# Nanobody variants against chemotaxis protein CheY

Target, CheY from Pseudomonadota: MYRLMIVDDSMIIRNRISRTTEEQFSVVCMAKNGKEAIDLCKKYQPDIVTIDLTMPEMDGIETIPKLLEVHPSVQILVVSALNDEATGLEALELGASGFLTKPFTENGLLKALNEIVEFIEEED

Starting nanobody, numbered sequentially along its chain: QLQLVESGGGLVQAGGSMRLSCAASRNDGILSMGWHRQAPGKQRELVAKIIGSTTYYADSVKGRFTISRDNTKNTVYLQMNSLKVEDTAVYYCAAREKFVISGYWGQGTQVTVSS

All structures and binding outcomes here are computational predictions, and none has been measured.

## 1. Leu31Met + Tyr57Asn + Phe99Tyr

What happens with one substitution in each of the nanobody's three CDR loops?

Result: The variant scores below the starting design, which remains the reference, the best design so far. Binder Leu31 rests against target Leu92, while binder Tyr57 and Phe99 only graze target Pro72 and Leu92, respectively. The variant has no reliable predicted placement, and the loss cannot be assigned to one substitution.

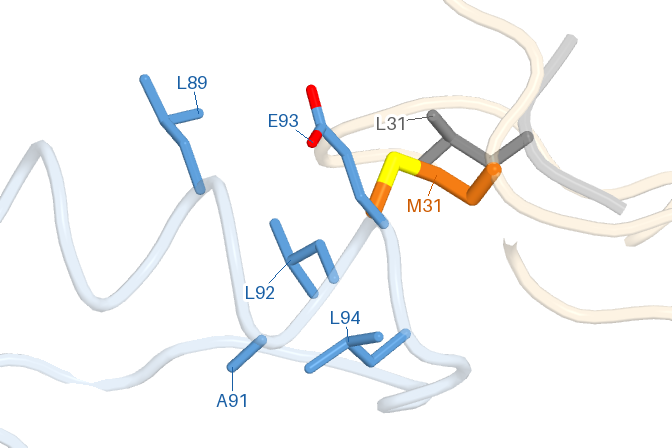
Leu31Met near target Leu89, Leu92 and Glu93, with the old side chain gray, the new one orange and target residues blue. These views use one predicted model apiece and draw its polar contacts as dashes; the text follows the consensus of the predictions, so the two can differ.

## 2. Ile101Phe

How does an aromatic ring fare at this CDR3 position?

Result: Ile101Phe is predicted to bind more weakly. The binder's isoleucine sits against target Gly98 and the helix residues Glu115 and Ile116. Phenylalanine is also hydrophobic, so its larger, flatter shape may be the problem, although its contacts are uncertain.

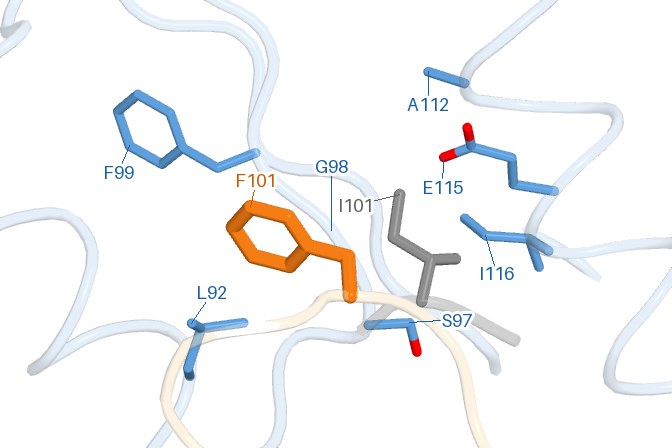
Ile101Phe beside target Gly98, Ala112, Glu115 and Ile116.

## 3. Ile51Ala + Thr54Asn

What does this pair of CDR2 substitutions do?

Result: The pair scores below the reference. Binder Ile51 covers target Gly95, whereas binder Thr54 has no lasting contact. Glycine leaves its backbone accessible, and alanine may be too short to cover it. That is an inference, since the substitutions come together and the variant's placement is unresolved.

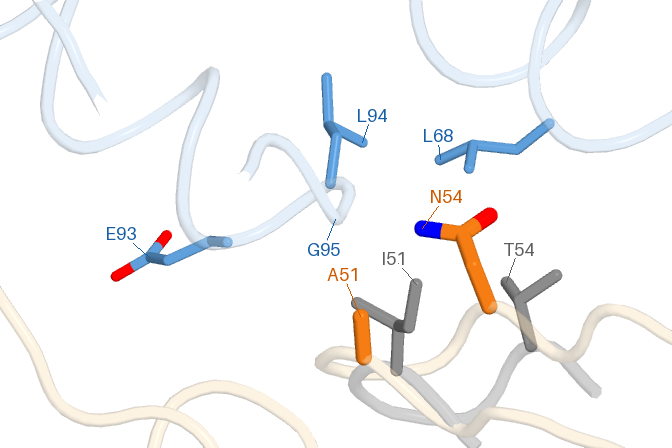
Ile51Ala + Thr54Asn with target Leu68, Leu94 and Gly95.

## 4. Arg96Leu

What follows from exchanging a CDR3 arginine for leucine?

Result: Predicted binding weakens. Binder Arg96 hydrogen-bonds to target Gln75 and Ser97 and lies against Ser97 and Phe119. Leucine retains hydrocarbon surface but is shorter and cannot form side-chain hydrogen bonds, which may explain why no dependable complex emerges.

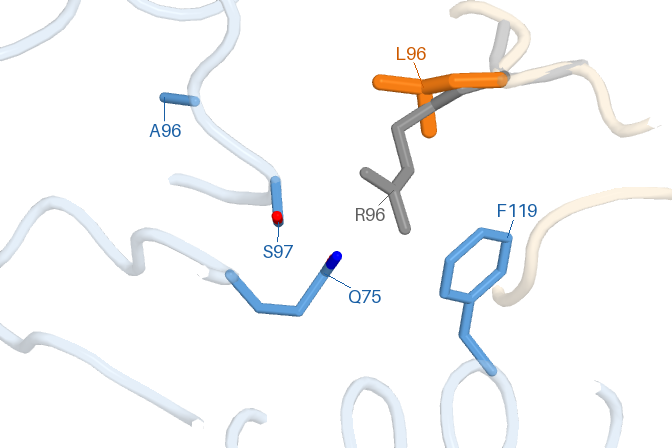
Arg96Leu overlaid on the reference pose, near target Gln75, Ser97 and Phe119.

## 5. Gly29Asn + Leu31Ile + Ile101Ala

How do two CDR1 substitutions combine with an alanine in CDR3?

Result: This variant scores below the reference. Binder Gly29 has no steady partner, Leu31 meets target Leu92, and binder Ile101 meets target Gly98, Glu115 and Ile116. Alanine would probably give up much of that last patch, but the new contacts are uncertain and the CDR1 changes may contribute.

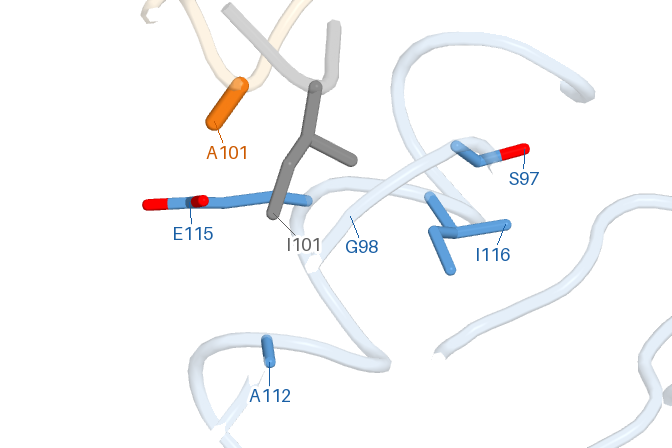
Ile101Ala overlaid on the reference pose, near target Gly98, Glu115 and Ile116.

## 6. Leu31Ile + Lys98Leu + Val100Lys

What if CDR1 takes an isoleucine while CDR3 loses one lysine and gains another?

Result: The variant is predicted to bind more tightly and becomes the reference, carrying all three substitutions forward. Binder residue 31 shifts from target Leu92 to Glu93. Binder Leu98 touches both Leu89 and Leu92 on the target helix, where lysine reached only Leu89, a chemically reasonable pairing of leucines. Binder residue 100 has no steady contact before or after. This comparison alone cannot apportion the gain.

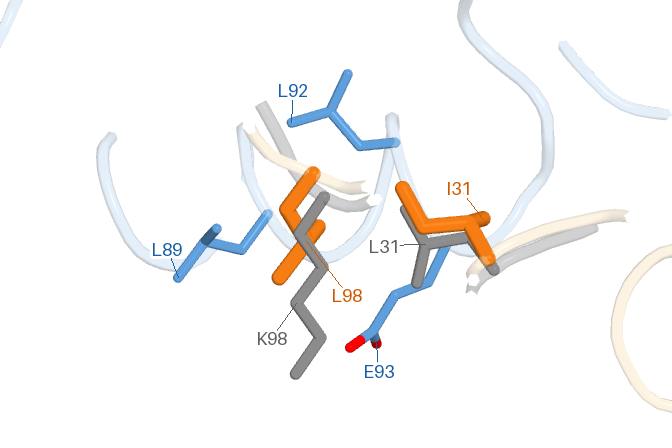
Leu31Ile + Lys98Leu beside target Leu89, Leu92 and Glu93.

## 7. Ile51Leu + Ser102Thr

How do conservative substitutions in CDR2 and CDR3 compare with the reference?

Result: They score far below it. Binder Ile51 lies against target Leu94 and Gly95, and binder Ser102 brushes target Glu115, Glu118 and Phe119. Leucine moves a branch point and threonine adds a methyl group, so either could disturb a close fit. With no trustworthy model of the complex, the cause stays open.

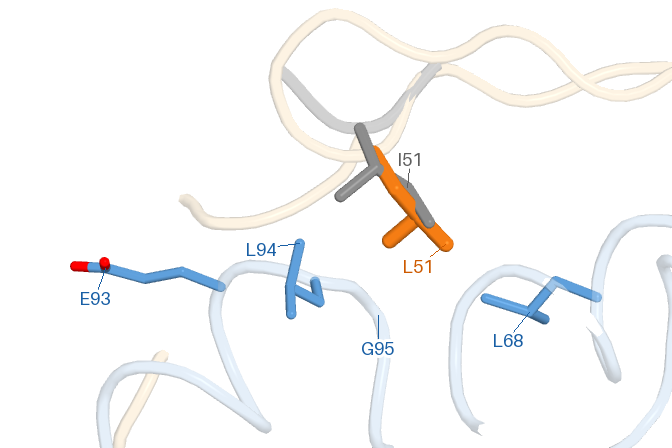
Ile51Leu overlaid on the reference pose, near target Leu94 and Gly95.

## 8. Tyr57Leu + Arg96Asn + Gly103Tyr

What comes of a leucine in CDR2 with asparagine and tyrosine in CDR3?

Result: Much weaker binding is predicted. Binder Tyr57 and Gly103 only skim target Pro72 and Phe119, respectively, while binder Arg96 hydrogen-bonds to target Gln75 and Ser97. Asparagine is polar but may not reach those partners, and tyrosine in place of glycine could crowd target Phe119. The variant cannot be placed firmly enough to check either idea.

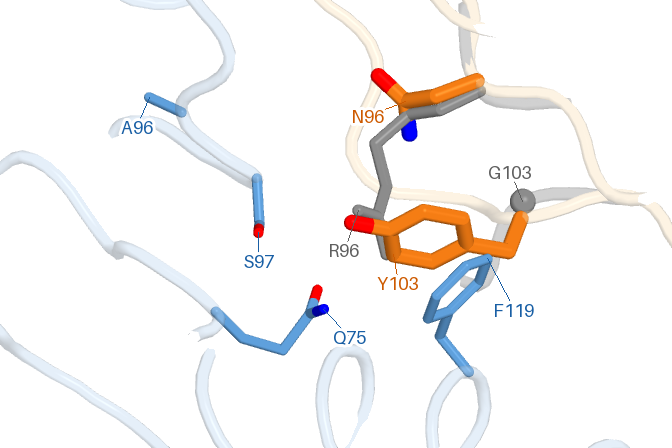
Arg96Asn + Gly103Tyr overlaid on the reference pose, near target Gln75, Ser97 and Phe119.

## 9. Tyr57Asn

What does this CDR2 substitution do on its own?

Result: Tyr57Asn scores far below the reference. The binder's tyrosine makes only glancing contact with target Pro72, and the variant's binding position is uncertain, so contacts do not explain the size of the loss. The ring may support the nanobody's own structure around CDR2. This substitution could also have contributed to the loss in variant 1.

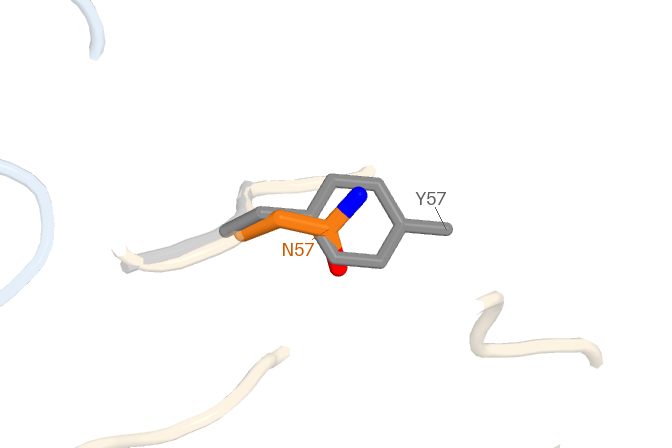
Tyr57Asn overlaid on the reference pose, with no target residue close enough to be drawn.

## 10. Tyr56Phe + Ser102Gly + Gly103Pro

What is the effect of removing a CDR2 hydroxyl and changing two neighbours in CDR3?

Result: The variant is predicted to bind far more weakly. Binder Tyr56 leans on target Leu68, Glu69 and Pro72, while binder Ser102 and Gly103 lightly touch the target helix bearing Phe119. Glycine loosens a backbone and proline restricts it, so CDR3 may change shape, though the lost hydroxyl could matter too. The new contacts are unresolved.

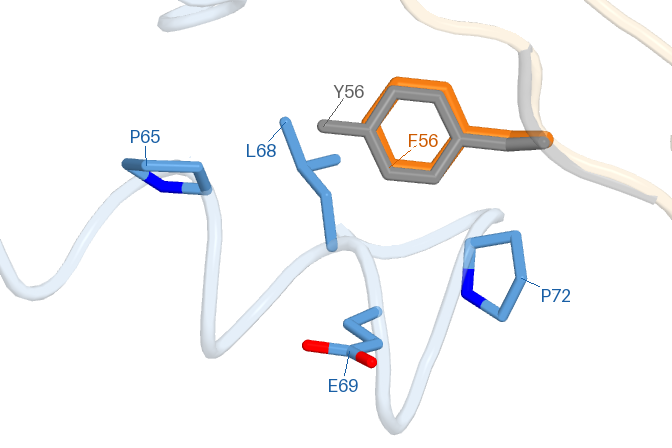
Tyr56Phe overlaid on the reference pose, near target Leu68, Glu69 and Pro72.

## 11. Ile31Leu + Leu98Lys

What happens when these CDR1 and CDR3 positions return to their starting residues?

Result: The variant scores above the reference and replaces it. Binder Leu31 regains target Leu92 in place of Glu93. Binder Lys98 just grazes target Leu92, giving up leucine's fuller contact with Leu89 and Leu92.

The only remaining difference from the start is Val100Lys, which therefore accounts for the net predicted gain so far. Contacts do not explain this, as binder Lys100 has shown no steady partner. Longer-range attraction to the acidic target is one possibility.

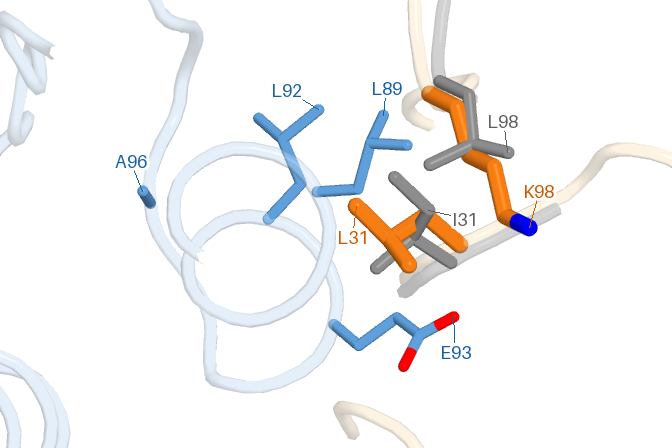
Ile31Leu + Leu98Lys beside target Leu89, Leu92 and Glu93.

## 12. Leu31Tyr + Tyr57Val + Arg96Asp

How does the design respond when CDR1 gains a ring, CDR2 loses one and a CDR3 charge is reversed?

Result: Predicted binding falls steeply. Aspartate cannot donate a hydrogen bond to target Gln75 as binder Arg96 can, and it brings negative charge toward an acidic protein. The other substitutions alter the binder residues next to target Leu92 and Pro72. Any of the three could contribute, and no convincing bound arrangement is found.

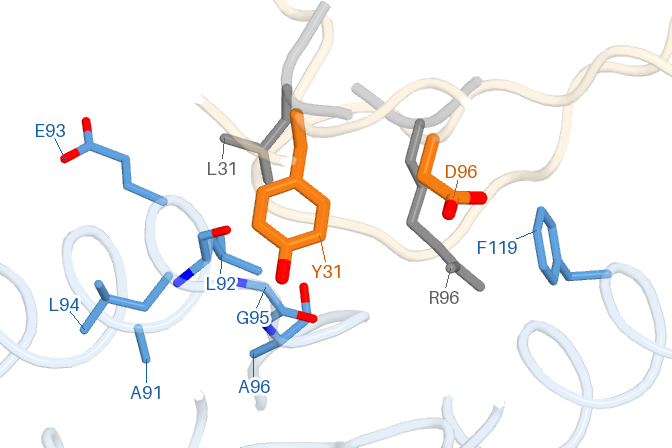
Leu31Tyr + Arg96Asp overlaid on the reference pose, near target Leu92, Ala96 and Phe119.

## 13. Ser32Gln

What does a longer polar side chain do at this CDR1 position?

Result: Ser32Gln is predicted to bind more tightly and joins Val100Lys in the new reference. The binder's serine has no consistent target contact. Glutamine hydrogen-bonds to the backbone of target Leu92 and Ala96 and rests against Gly95. Its extra length apparently brings an amide within reach of backbone groups available where the target helix gives way to a loop.

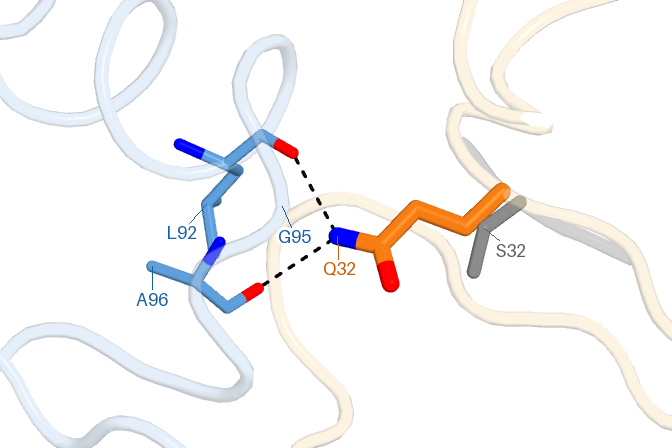
Ser32Gln beside target Leu92, Gly95 and Ala96.

## 14. Arg96Tyr

How does tyrosine compare with arginine in CDR3?

Result: It scores far below the reference. A ring might in principle pair with target Phe119, but the variant has no well-defined position on CheY. Tyrosine probably cannot reproduce binder Arg96's hydrogen bonds to target Gln75 and Ser97. Together with the leucine, asparagine and aspartate variants, this suggests that the site favors arginine's combination of reach, positive charge and hydrogen-bond donors.

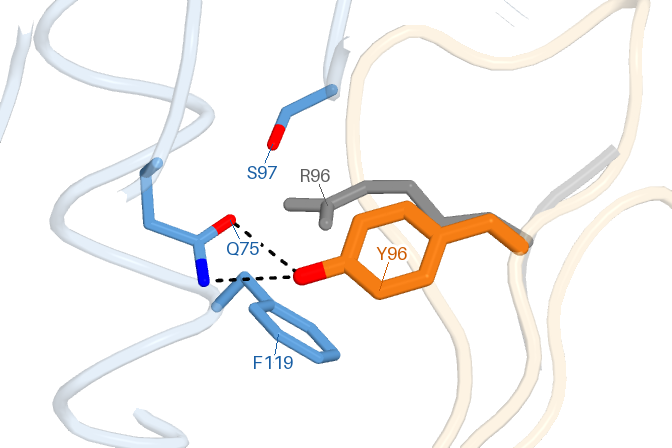
Arg96Tyr near target Gln75, Ser97 and Phe119.

## 15. Lys98Leu + Ser102Ala

What if two polar CDR3 side chains become nonpolar?

Result: Predicted binding is essentially unchanged, and the reference stays. Binder Lys98 forms a salt bridge with target Glu85 in this reference, which leucine trades for hydrophobic contact with target Leu89 and Leu92. Binder Ser102 touches target Glu115 and Glu118, while alanine keeps only Glu118. The gains and losses may roughly cancel.

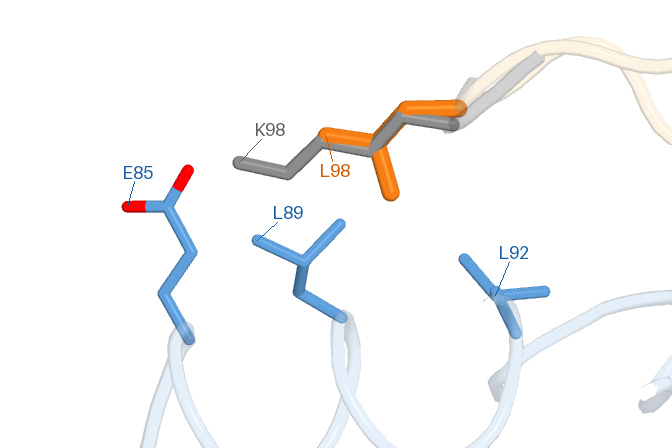
Lys98Leu beside target Glu85, Leu89 and Leu92.

## 16. Ile51Met + Lys98Gly + Ser102Thr

How does methionine in CDR2 fare alongside glycine and threonine in CDR3?

Result: The combination is predicted to bind much more weakly. Methionine changes the shape that meets target Leu94 and Gly95, glycine removes the side chain paired with target Glu85, and threonine adds bulk beside target Glu115 and Glu118. The new contacts are uncertain. Variant 7 also combines Ser102Thr with a change at binder Ile51, so their effects remain entangled.

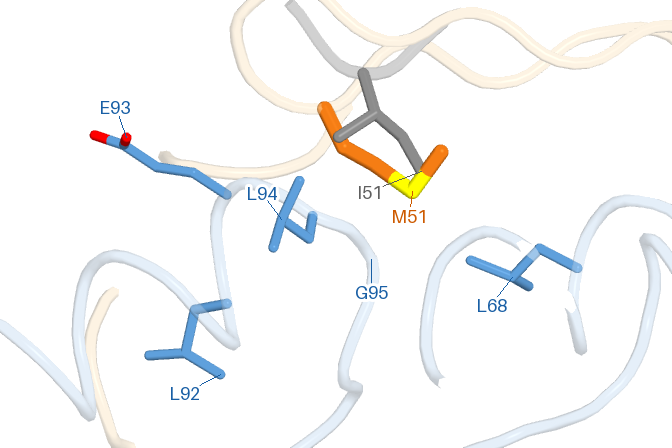
Ile51Met near target Leu68, Leu94 and Gly95.

## Which design ranks highest?

Variant 13, which differs from the start by Ser32Gln + Val100Lys, is predicted to bind far more tightly than the starting nanobody, and its interface is modelled with confidence.

Final sequence: QLQLVESGGGLVQAGGSMRLSCAASRNDGILQMGWHRQAPGKQRELVAKIIGSTTYYADSVKGRFTISRDNTKNTVYLQMNSLKVEDTAVYYCAAREKFKISGYWGQGTQVTVSS

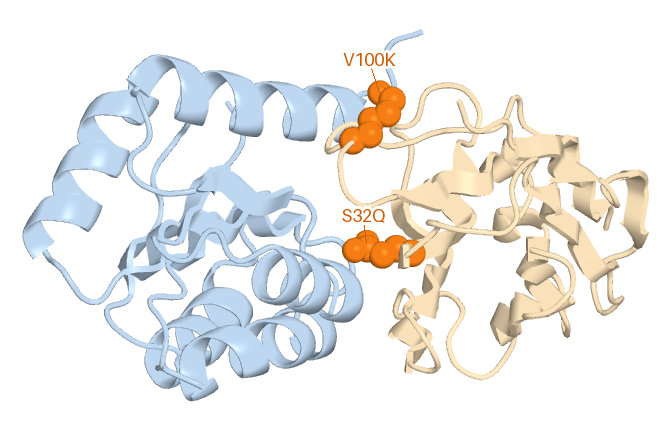
The final complex, with CheY pale blue, the nanobody pale orange and the Ser32Gln + Val100Lys side chains as orange spheres.

## What does CheY want from a binder?

The predictions favor long polar side chains that reach the target's loop around Gly95. Binder Arg96 hydrogen-bonds to target Gln75 and Ser97, and binder Gln32 to the backbone of target Leu92 and Ala96.

Around these, they favor aliphatic side chains: binder Leu31 on target Leu89 and Leu92, binder Ile51 on target Leu94 and Gly95, and binder Ile101 against target Gly98, Ala112, Glu115 and Ile116. Aromatic binder Tyr56 covers target Leu68 and Glu69. The nanobody's framework also takes part in the model, though it is never varied: His36 and Trp105 meet target Phe119, and Arg44 forms a salt bridge with target Glu122.

Binder position 98 appears to accept either lysine for a salt bridge or leucine for hydrophobic contact. Binder Tyr57 and Lys100 are favored despite little or no direct contact.

The predictions argue most directly against replacing binder Arg96, enlarging Ile101 to phenylalanine or changing Tyr57 to asparagine. Substitutions at binder Ile51 and Gly103, along with Ile101Ala and Ser102Thr, also look unfavorable, but that evidence comes only from combined substitutions.